Researcher: The target is a stress-response A/B barrel domain-containing protein from Mycosphaerellales: MPIQRSTCFKLKSPEDAQNMIDAYKTVEQTQQRVSVPLQRAETDSRTYTESEHSTQDGKPYILSVRAHRTLDDPRSQGYNFIANTTFANMEDVKYYDEHCEAHQKLKVFAKDKVAGPPLVLHVET

The starting minibinder is: QRDLFDGFDDERAEELLVSFLVDFARLFFRRHGSSPEARRRLERDLASMLRGNRSAFRRALRRLSQ

Predicted complex (target, then binder):
């Protein structure tokens, strides 16, 4: 069952929010997972997601990356940005959190833009 | 979640930041070309992205200008 992850941030400024949108686009374009090698015939286009960076040694694994500034609402409790990432399973979520280089770069980039810890929610869809 | 921001020593964090900015710039040029206007836009975007981290910003600009 696919897993949808919502990561909600309290960003310090609208400029930081635009920078985070750009950062998530970069994550979407560069994310990959090193997988167990497949038979050579199985590395044709049927095994790829549509990523310009996909290869046999590293393959895109994040199904969707969307990131948005939220609309104003007093019930938002200071959260003003949401990233929605979709994974095939919890194993890919664990990879994202523990090994994904694109995500590691995002975390370092985001450090000076967040005003507190993010809220992270996962659902099966 | 807070640990996600504190898991790297300074040298590794700098490497990751520079690598991220290089990734961003390469994708930016692919999408927008490398005209003088595109370069000026990229410089503005990088400066915005690096508020408060000026040494990494200078290294990234030098690397990208090669």
């Amino acid at each position: 069952m696919p897993i949808q992850r919502s990561t909600c941030f309290k960003l310090k400024s609208p400029e930081d929010a635009q920078n985070m949108i750009d950062a998530y686009k970069t994550v979407e374009q560069t994310q990959q997972r090193v997988s167990v090698p497949l038979q050579r015939a199985e590395t044709d286009s049927r095994t790829y997601t549509e990523s310009e960076h996909s290869t046999q040694d590293g393959k895109p694994y994040i199904l969707s990356v969307r990131a948005h500034r939220t609309l104003d609402d007093p019930r938002s409790q200071g959260y003003n940005f949401i990233a929605n990432t979709t994974f095939a399973n919890m194993e890919d979520v664990k990879y994202y959190d523990e090994h994904c280089e694109a995500h590691q770069k995002l975390k370092v980039f985001a450090k000076d833009k967040v005003a507190g810890p993010p809220l992270v929610l996962h659902v099966e869809t | 979640q807070r640990d996600l921001f504190d898991g790297f020593d300074d040298e590794r964090a700098e490497e990751l930041l520079v690598s991220f900015l290089v990734d961003f710039a390469r994708l930016f040029f692919r999408r927008h070309g490398s005209s003088p206007e595109a370069r000026r836009r990229l410089e503005r975007d990088l400066a915005s992205m690096l508020r408060g981290n000026r040494s990494a910003f200078r290294r990234a600009l030098r690397r990208l200008s090669q």

How does it sit?

Modeller: Both the structures and the binding outcomes are computed from models of the complex, not measured. The binder's first helix lies against the target's helices, with Phe20 among target Ala23, Thr26, Lys105 and Phe109. Binder Leu16 and Leu17 cover target Val108 and Phe109, while binder Ser19 and Asp23 make a hydrogen bond and a salt bridge, respectively, to target Lys105. On the binder's second helix, Ser48 and Met49 meet target Asn19. Its opening loop rests around target Lys107 and Lys111.

Researcher: What does changing binder Asp45 to Lys do?

Modeller: It is expected to help. Asp45, on the second helix, has no stable partner, whereas lysine hydrogen-bonds to target Asn19 and lies against Asp22 in a salt bridge. Replacing a negative charge with a positive one beside that acid plausibly outweighs a few contacts lost elsewhere. This mutant becomes the template, the design on which further changes are made.

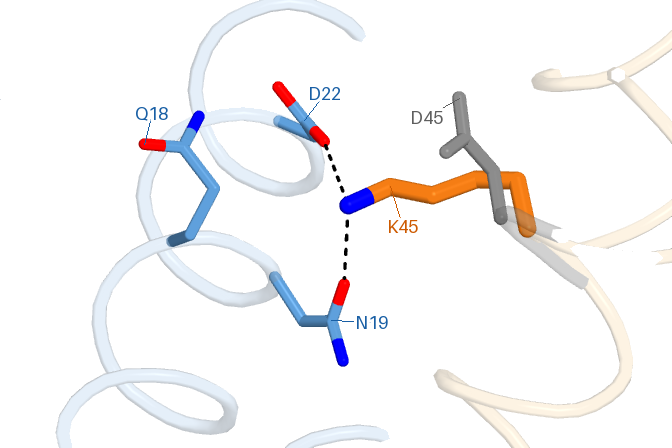
Binder Asp45 to Lys near target Gln18, Asn19 and Asp22, with the old side chain gray, the new one orange and target residues blue. Only one of the repeated predictions is pictured each time, with dashes for its possible hydrogen bonds; the text counts only contacts that most of the models share.

Researcher: And binder Leu27 to Ala with Lys45 to Glu?

Modeller: A large predicted loss. Ala27, on the first helix, still touches target Thr26 and Gln29, though with a smaller side chain. Glu45 gives up the lysine's bonds and puts a negative charge near target Asp22. Repulsion is a likely contributor, but the effects of the two changes cannot be separated.

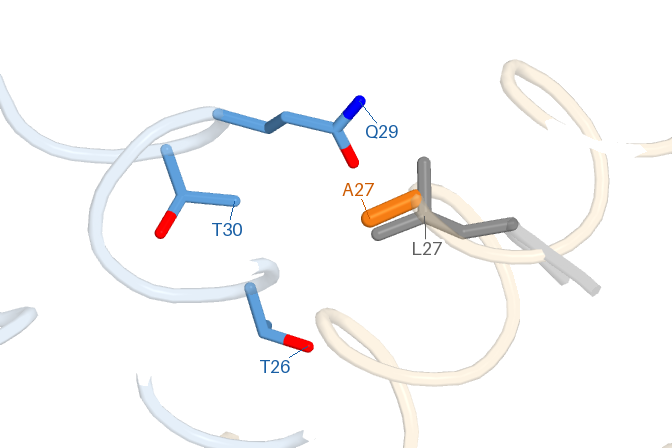
Binder Leu27 to Ala beside target Thr26, Gln29 and Thr30.

Researcher: What about binder Leu4 to Ala and Met49 to Ile?

Modeller: The pair is expected to hurt. In the template's opening loop, Leu4 rests on target Val114; alanine meets Pro118 instead. Ile49 keeps methionine's contacts with target Asn19, Phe109 and Lys113, but binder Lys45 no longer packs against target Asp22. The smaller loop residue or the branched isoleucine may fit less well, though the contacts show no clear cause.

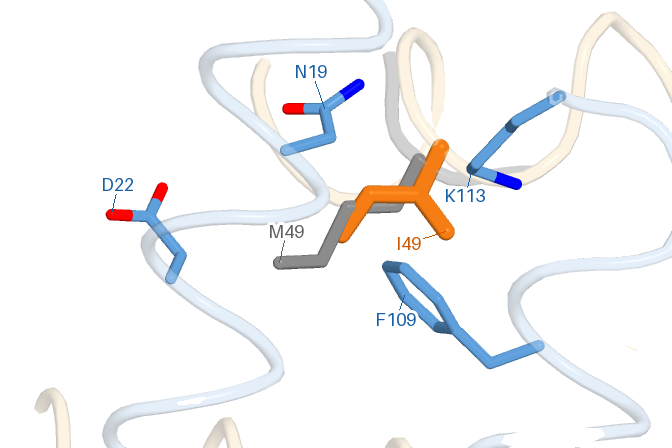
Binder Met49 to Ile among target Asn19, Asp22, Phe109 and Lys113.

Researcher: Suppose the binder takes Lys45 to Asn and Ser48 to Tyr?

Modeller: That is expected to hurt badly. Asn45 keeps a hydrogen bond to target Asn19 but cannot form the salt bridge. Ser48 hydrogen-bonds to target Glu15 and Asn19, whereas tyrosine only grazes that polar patch, and binder Met49 loses its backbone hydrogen bond to target Lys113. Together the changes seem to loosen the second helix's hold.

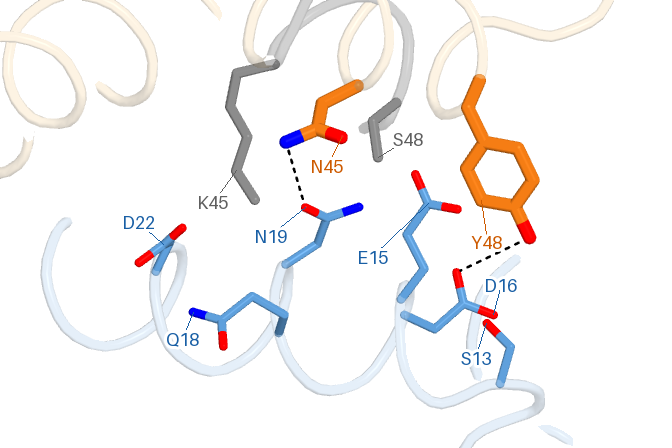
Binder Ser48 to Tyr and Lys45 to Asn near target Glu15, Asp16, Asn19 and Asp22.

Researcher: How do binder Phe20 to Asp and Phe24 to Leu fare?

Modeller: They bring a large predicted loss. Phe20 normally fills the space between target Ala23, Thr26, Lys105 and Phe109, and Phe24 leans on target Asp22. The mutant cannot be placed reliably, so its contacts are unknown. Burying a charge where an aromatic ring sits would probably be costly.

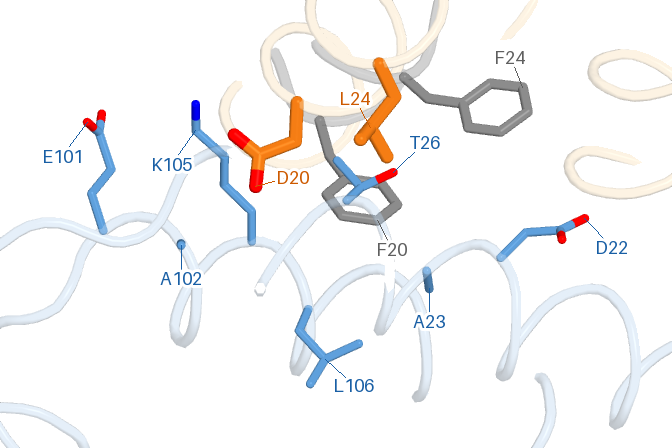
Binder Phe20 to Asp and Phe24 to Leu, laid onto the template's pose, near target Asp22, Ala23, Thr26 and Lys105.

Researcher: What of Leu4 to Phe with Asp6 to Pro, in the binder's opening loop?

Modeller: A predicted gain, and both changes enter the template. Where Leu4 touches target Val114, the phenylalanine reaches Phe9, Lys107 and Pro118. Position 6 has no steady partner in either the outgoing template or the mutant. The ring may cover more nonpolar surface and proline may stiffen the loop, but neither can be credited alone.

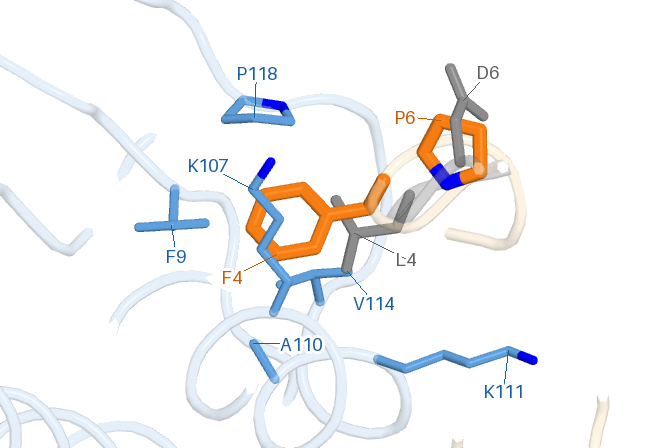
Binder Leu4 to Phe and Asp6 to Pro near target Phe9, Lys107, Val114 and Pro118.

Researcher: And binder Phe4 to Ile?

Modeller: No real difference is predicted, so Phe4 stays. Isoleucine keeps target Lys107 and Pro118 but misses Phe9, while binder Leu21 picks up target Phe109. An aromatic ring therefore seems optional here.

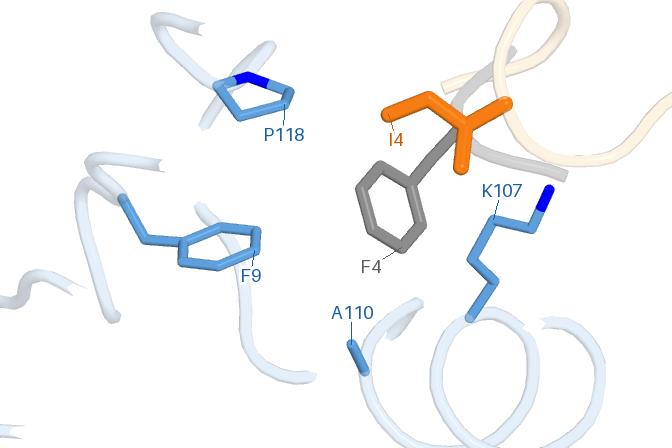
Binder Phe4 to Ile beside target Phe9, Lys107, Ala110 and Pro118.

Researcher: What happens with binder Phe5 to Glu and Lys45 to Asn?

Modeller: The prediction is about level, and the template stands. Glu5 loses the ring's contact with target Lys107, and Asn45 makes only a backbone hydrogen bond with target Asn19. The binder shifts: its Ser48 loses its hydrogen bonds, while its Phe20, Leu21 and Phe24 gain target Leu106, Phe109 and Asp22, respectively. That packing may compensate, so the salt bridge is not indispensable in every setting.

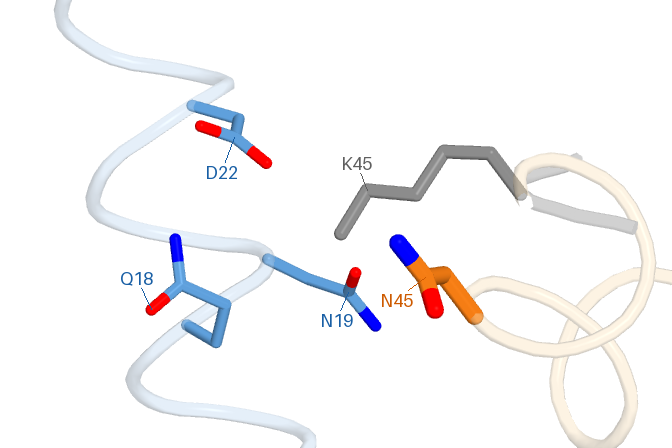
Binder Lys45 to Asn near target Gln18, Asn19 and Asp22.

Researcher: How about binder Phe20 to Asn with Ser48 to His?

Modeller: This mutant is expected to hurt considerably. Asn20 retains target Lys105 but loses Ala23, Thr26 and Phe109. His48 still hydrogen-bonds to target Glu15 and Asn19, which makes the small, polar replacement for the ring the likelier cause, without proving it.

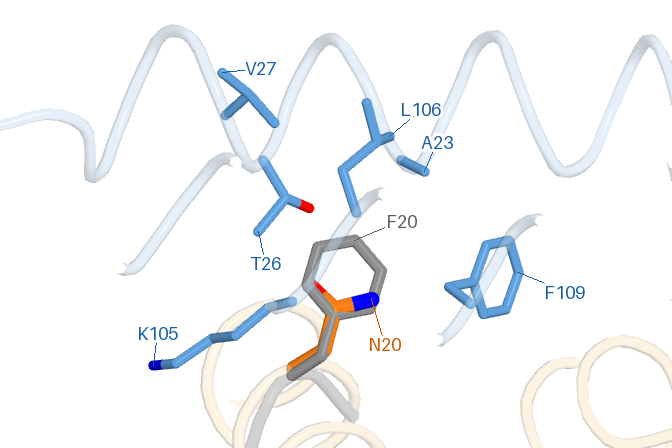
Binder Phe20 to Asn among target Ala23, Thr26, Lys105 and Phe109.

Researcher: And binder Phe5 to Val with Phe20 to Trp?

Modeller: The predicted loss is large. Val5 keeps target Lys107 and adds Val108 and Lys111, and Trp20 has the same partners as phenylalanine, although binder Lys45 stops packing against target Asp22. These contacts hardly explain the result. Perhaps the larger ring fits poorly between the target's helices.

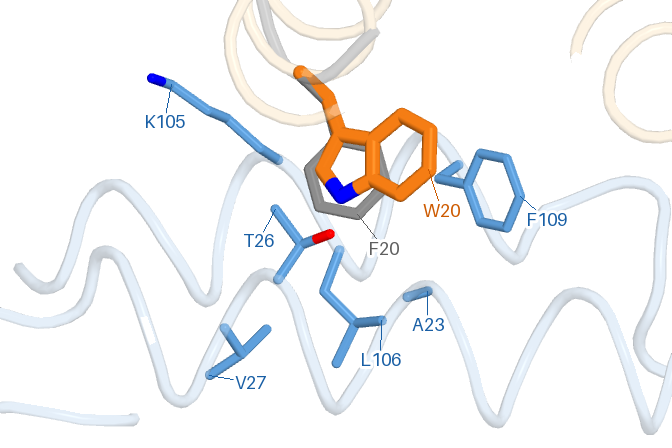
Binder Phe20 to Trp among target Ala23, Thr26, Lys105 and Phe109.

Researcher: What do binder Phe20 to Tyr and Phe24 to Met give?

Modeller: A large predicted loss. Tyr20 touches the same target residues as phenylalanine, and position 24 only brushes the target before and after. Binder Lys45 loses its hydrogen bond to target Asn19. Tyrosine's hydroxyl may be unwelcome in a mostly nonpolar site, but the contacts do not establish that, and methionine may contribute.

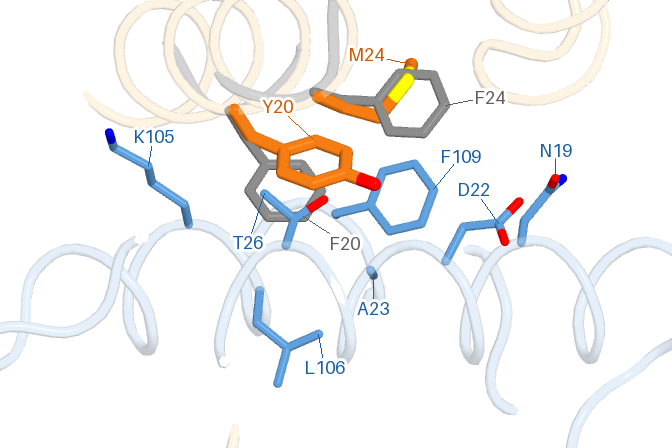
Binder Phe20 to Tyr and Phe24 to Met near target Asp22, Ala23, Thr26 and Phe109.

Researcher: What about binder Phe5 to Leu and Phe8 to Asn?

Modeller: They are predicted to be roughly neutral and are not kept. The rings' contacts with target Lys107 and Gln104 disappear, and binder Phe4 loses its partners too. Meanwhile, binder Phe20 gains target Leu106, and binder Leu21 gains target Phe109. Either the helix compensates or these loop contacts contribute little.

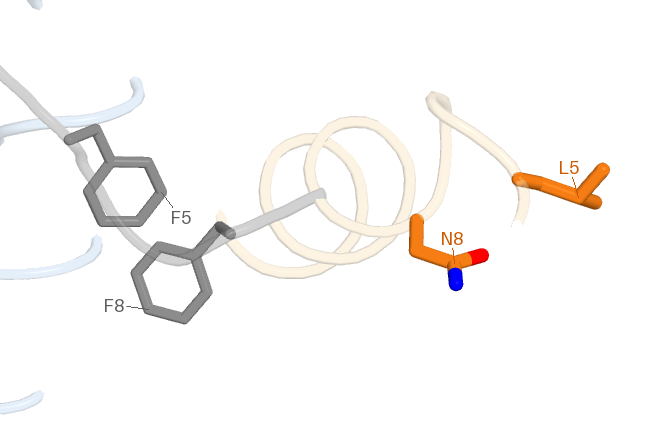
Binder Phe5 to Leu and Phe8 to Asn, with the old binder laid onto the new pose and no target residue near enough to draw.

Researcher: And Ser19 to Gln, on the binder's first helix?

Modeller: It is expected neither to help nor to hurt. Glutamine still lies against target Lys105 but lacks serine's hydrogen bond to it. Binder Phe20 gains target Val27 and Leu106, possibly offsetting that. The template keeps serine.

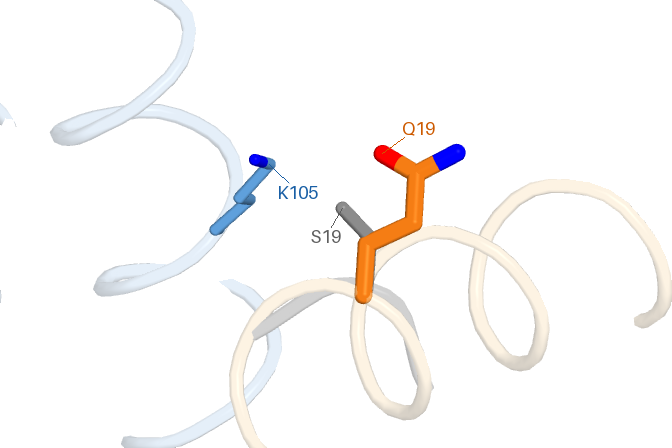
Binder Ser19 to Gln beside target Lys105.

Researcher: How do binder Gln1 to Asp and Met49 to Phe turn out?

Modeller: As a predicted loss. Asp1 gives up glutamine's contacts with target Val114 and Gly116. Phe49 keeps methionine's partners and adds target Asp22, while binder Lys45 loses its packing there and its hydrogen bond to target Asn19. The ring may crowd the lysine, although the change at the chain's tip could also matter.

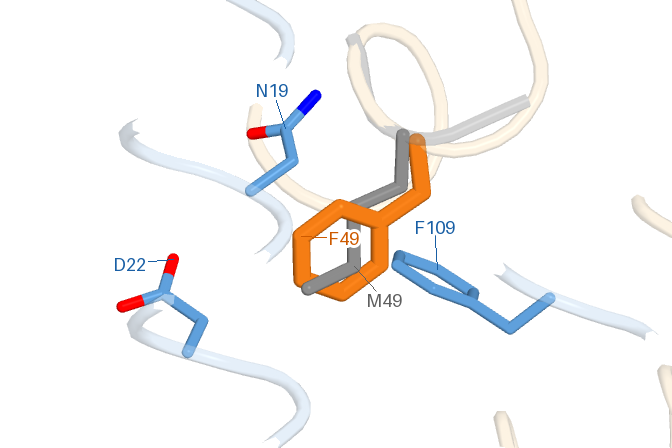
Binder Met49 to Phe near target Asn19, Asp22 and Phe109.

Researcher: What of binder Phe5 to Tyr with Ser48 to Arg?

Modeller: Predicted binding is essentially unchanged, so neither is adopted. Tyr5 rests on target Lys107 as phenylalanine does. Arg48 trades serine's hydrogen bonds to target Glu15 and Asn19 for a salt bridge with Glu15, which may be a fair exchange on this acidic patch.

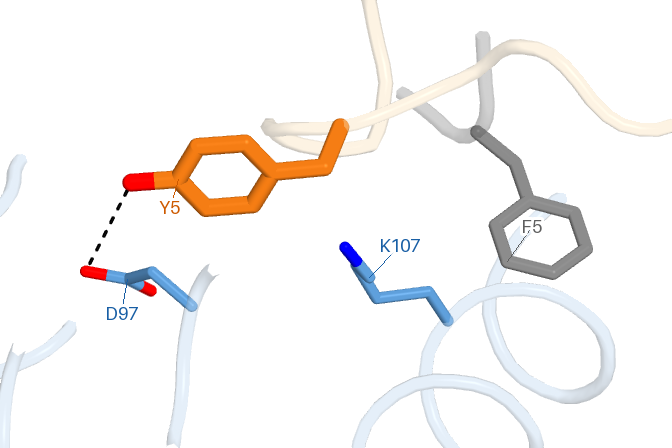
Binder Phe5 to Tyr near target Asp97 and Lys107, with the old binder laid onto the new pose.

Researcher: And binder Arg2 to Leu?

Modeller: Neither a gain nor a loss is predicted, and Arg2 remains. Neither side chain holds onto the target from this loop position. Binder Phe20 and Leu21 gain target Leu106 and Phe109 without evident benefit.

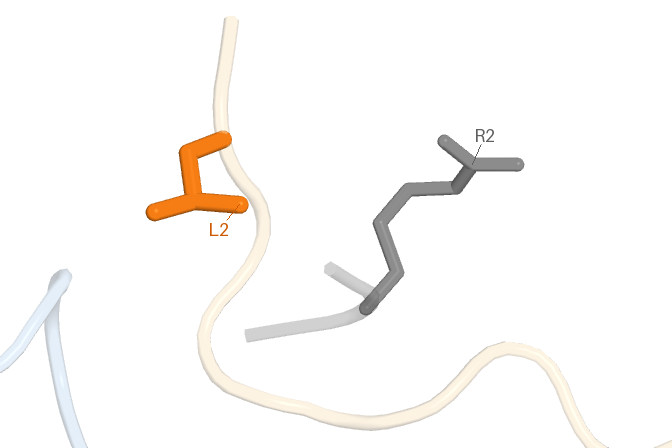
Binder Arg2 to Leu, with the old binder laid onto the new pose and no target residue close enough to show.

Researcher: What do binder Phe8 to Tyr and Leu50 to Ala do?

Modeller: They are expected to help, and both join the template. The loop's ring at position 8 moves from target Gln104 to Val108. On the second helix, Leu50 has no steady target contact, and alanine just skims target Asp112. Binder Phe20 gains target Val27 and Leu106, and binder Phe24 settles on target Asp22. The binder may seat more snugly, but the same Phe20 contacts accompany the neutral Ser19 to Gln, so they alone do not explain the gain.

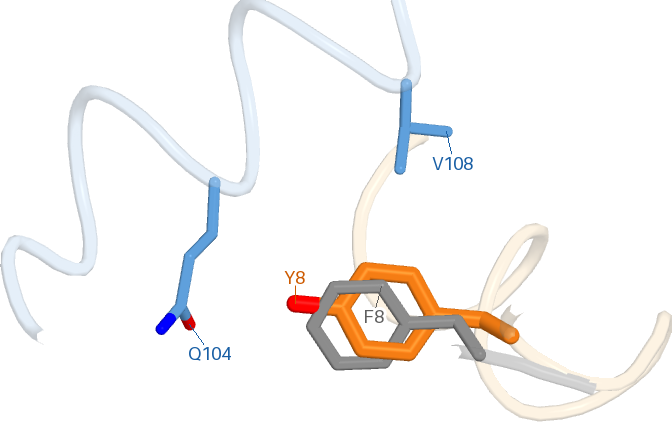
Binder Phe8 to Tyr beside target Gln104 and Val108.

Researcher: Which design comes out best overall?

Modeller: The one carrying Leu4 to Phe, Asp6 to Pro, Phe8 to Tyr, Asp45 to Lys and Leu50 to Ala. It has a confidently modelled interface and a large predicted gain over the start: QRDFFPGYDDERAEELLVSFLVDFARLFFRRHGSSPEARRRLERKLASMARGNRSAFRRALRRLSQ

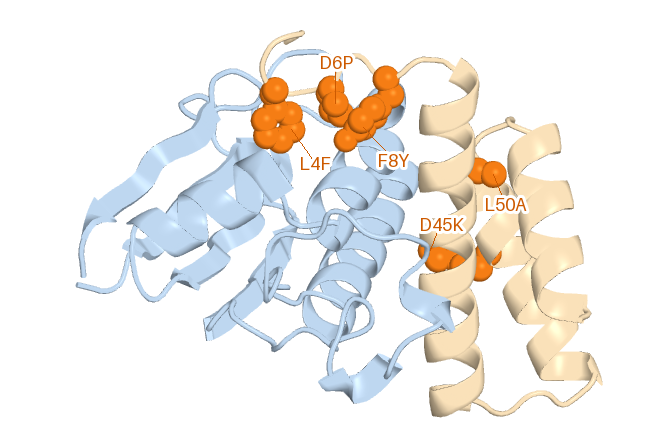
The final complex, with the target pale blue, the binder pale orange and side chains that differ from the start as orange spheres.

Researcher: So what does this target want from a binder?

Modeller: The predictions favor phenylalanine at binder position 20, between the target's helices. Around it, the best design keeps nonpolar Leu16, Leu17, Phe24 and Leu27, with Asp23 pairing with target Lys105. On the second helix they favor lysine at 45 facing target Asp22, the only gain traced to a single change, along with flexible methionine at 49 and a polar partner for target Glu15 at 48, such as serine or arginine. The binder's opening loop does well with phenylalanine or isoleucine at 4, proline at 6 and tyrosine at 8, while positions 2 and 5 look tolerant.

They argue against an acid at binder position 45 and, less firmly, against tyrosine at 48 or isoleucine or phenylalanine at 49. Above all, they discourage replacing Phe20: aspartate, asparagine, tryptophan and even tyrosine all come with large predicted losses, though each is paired with another change.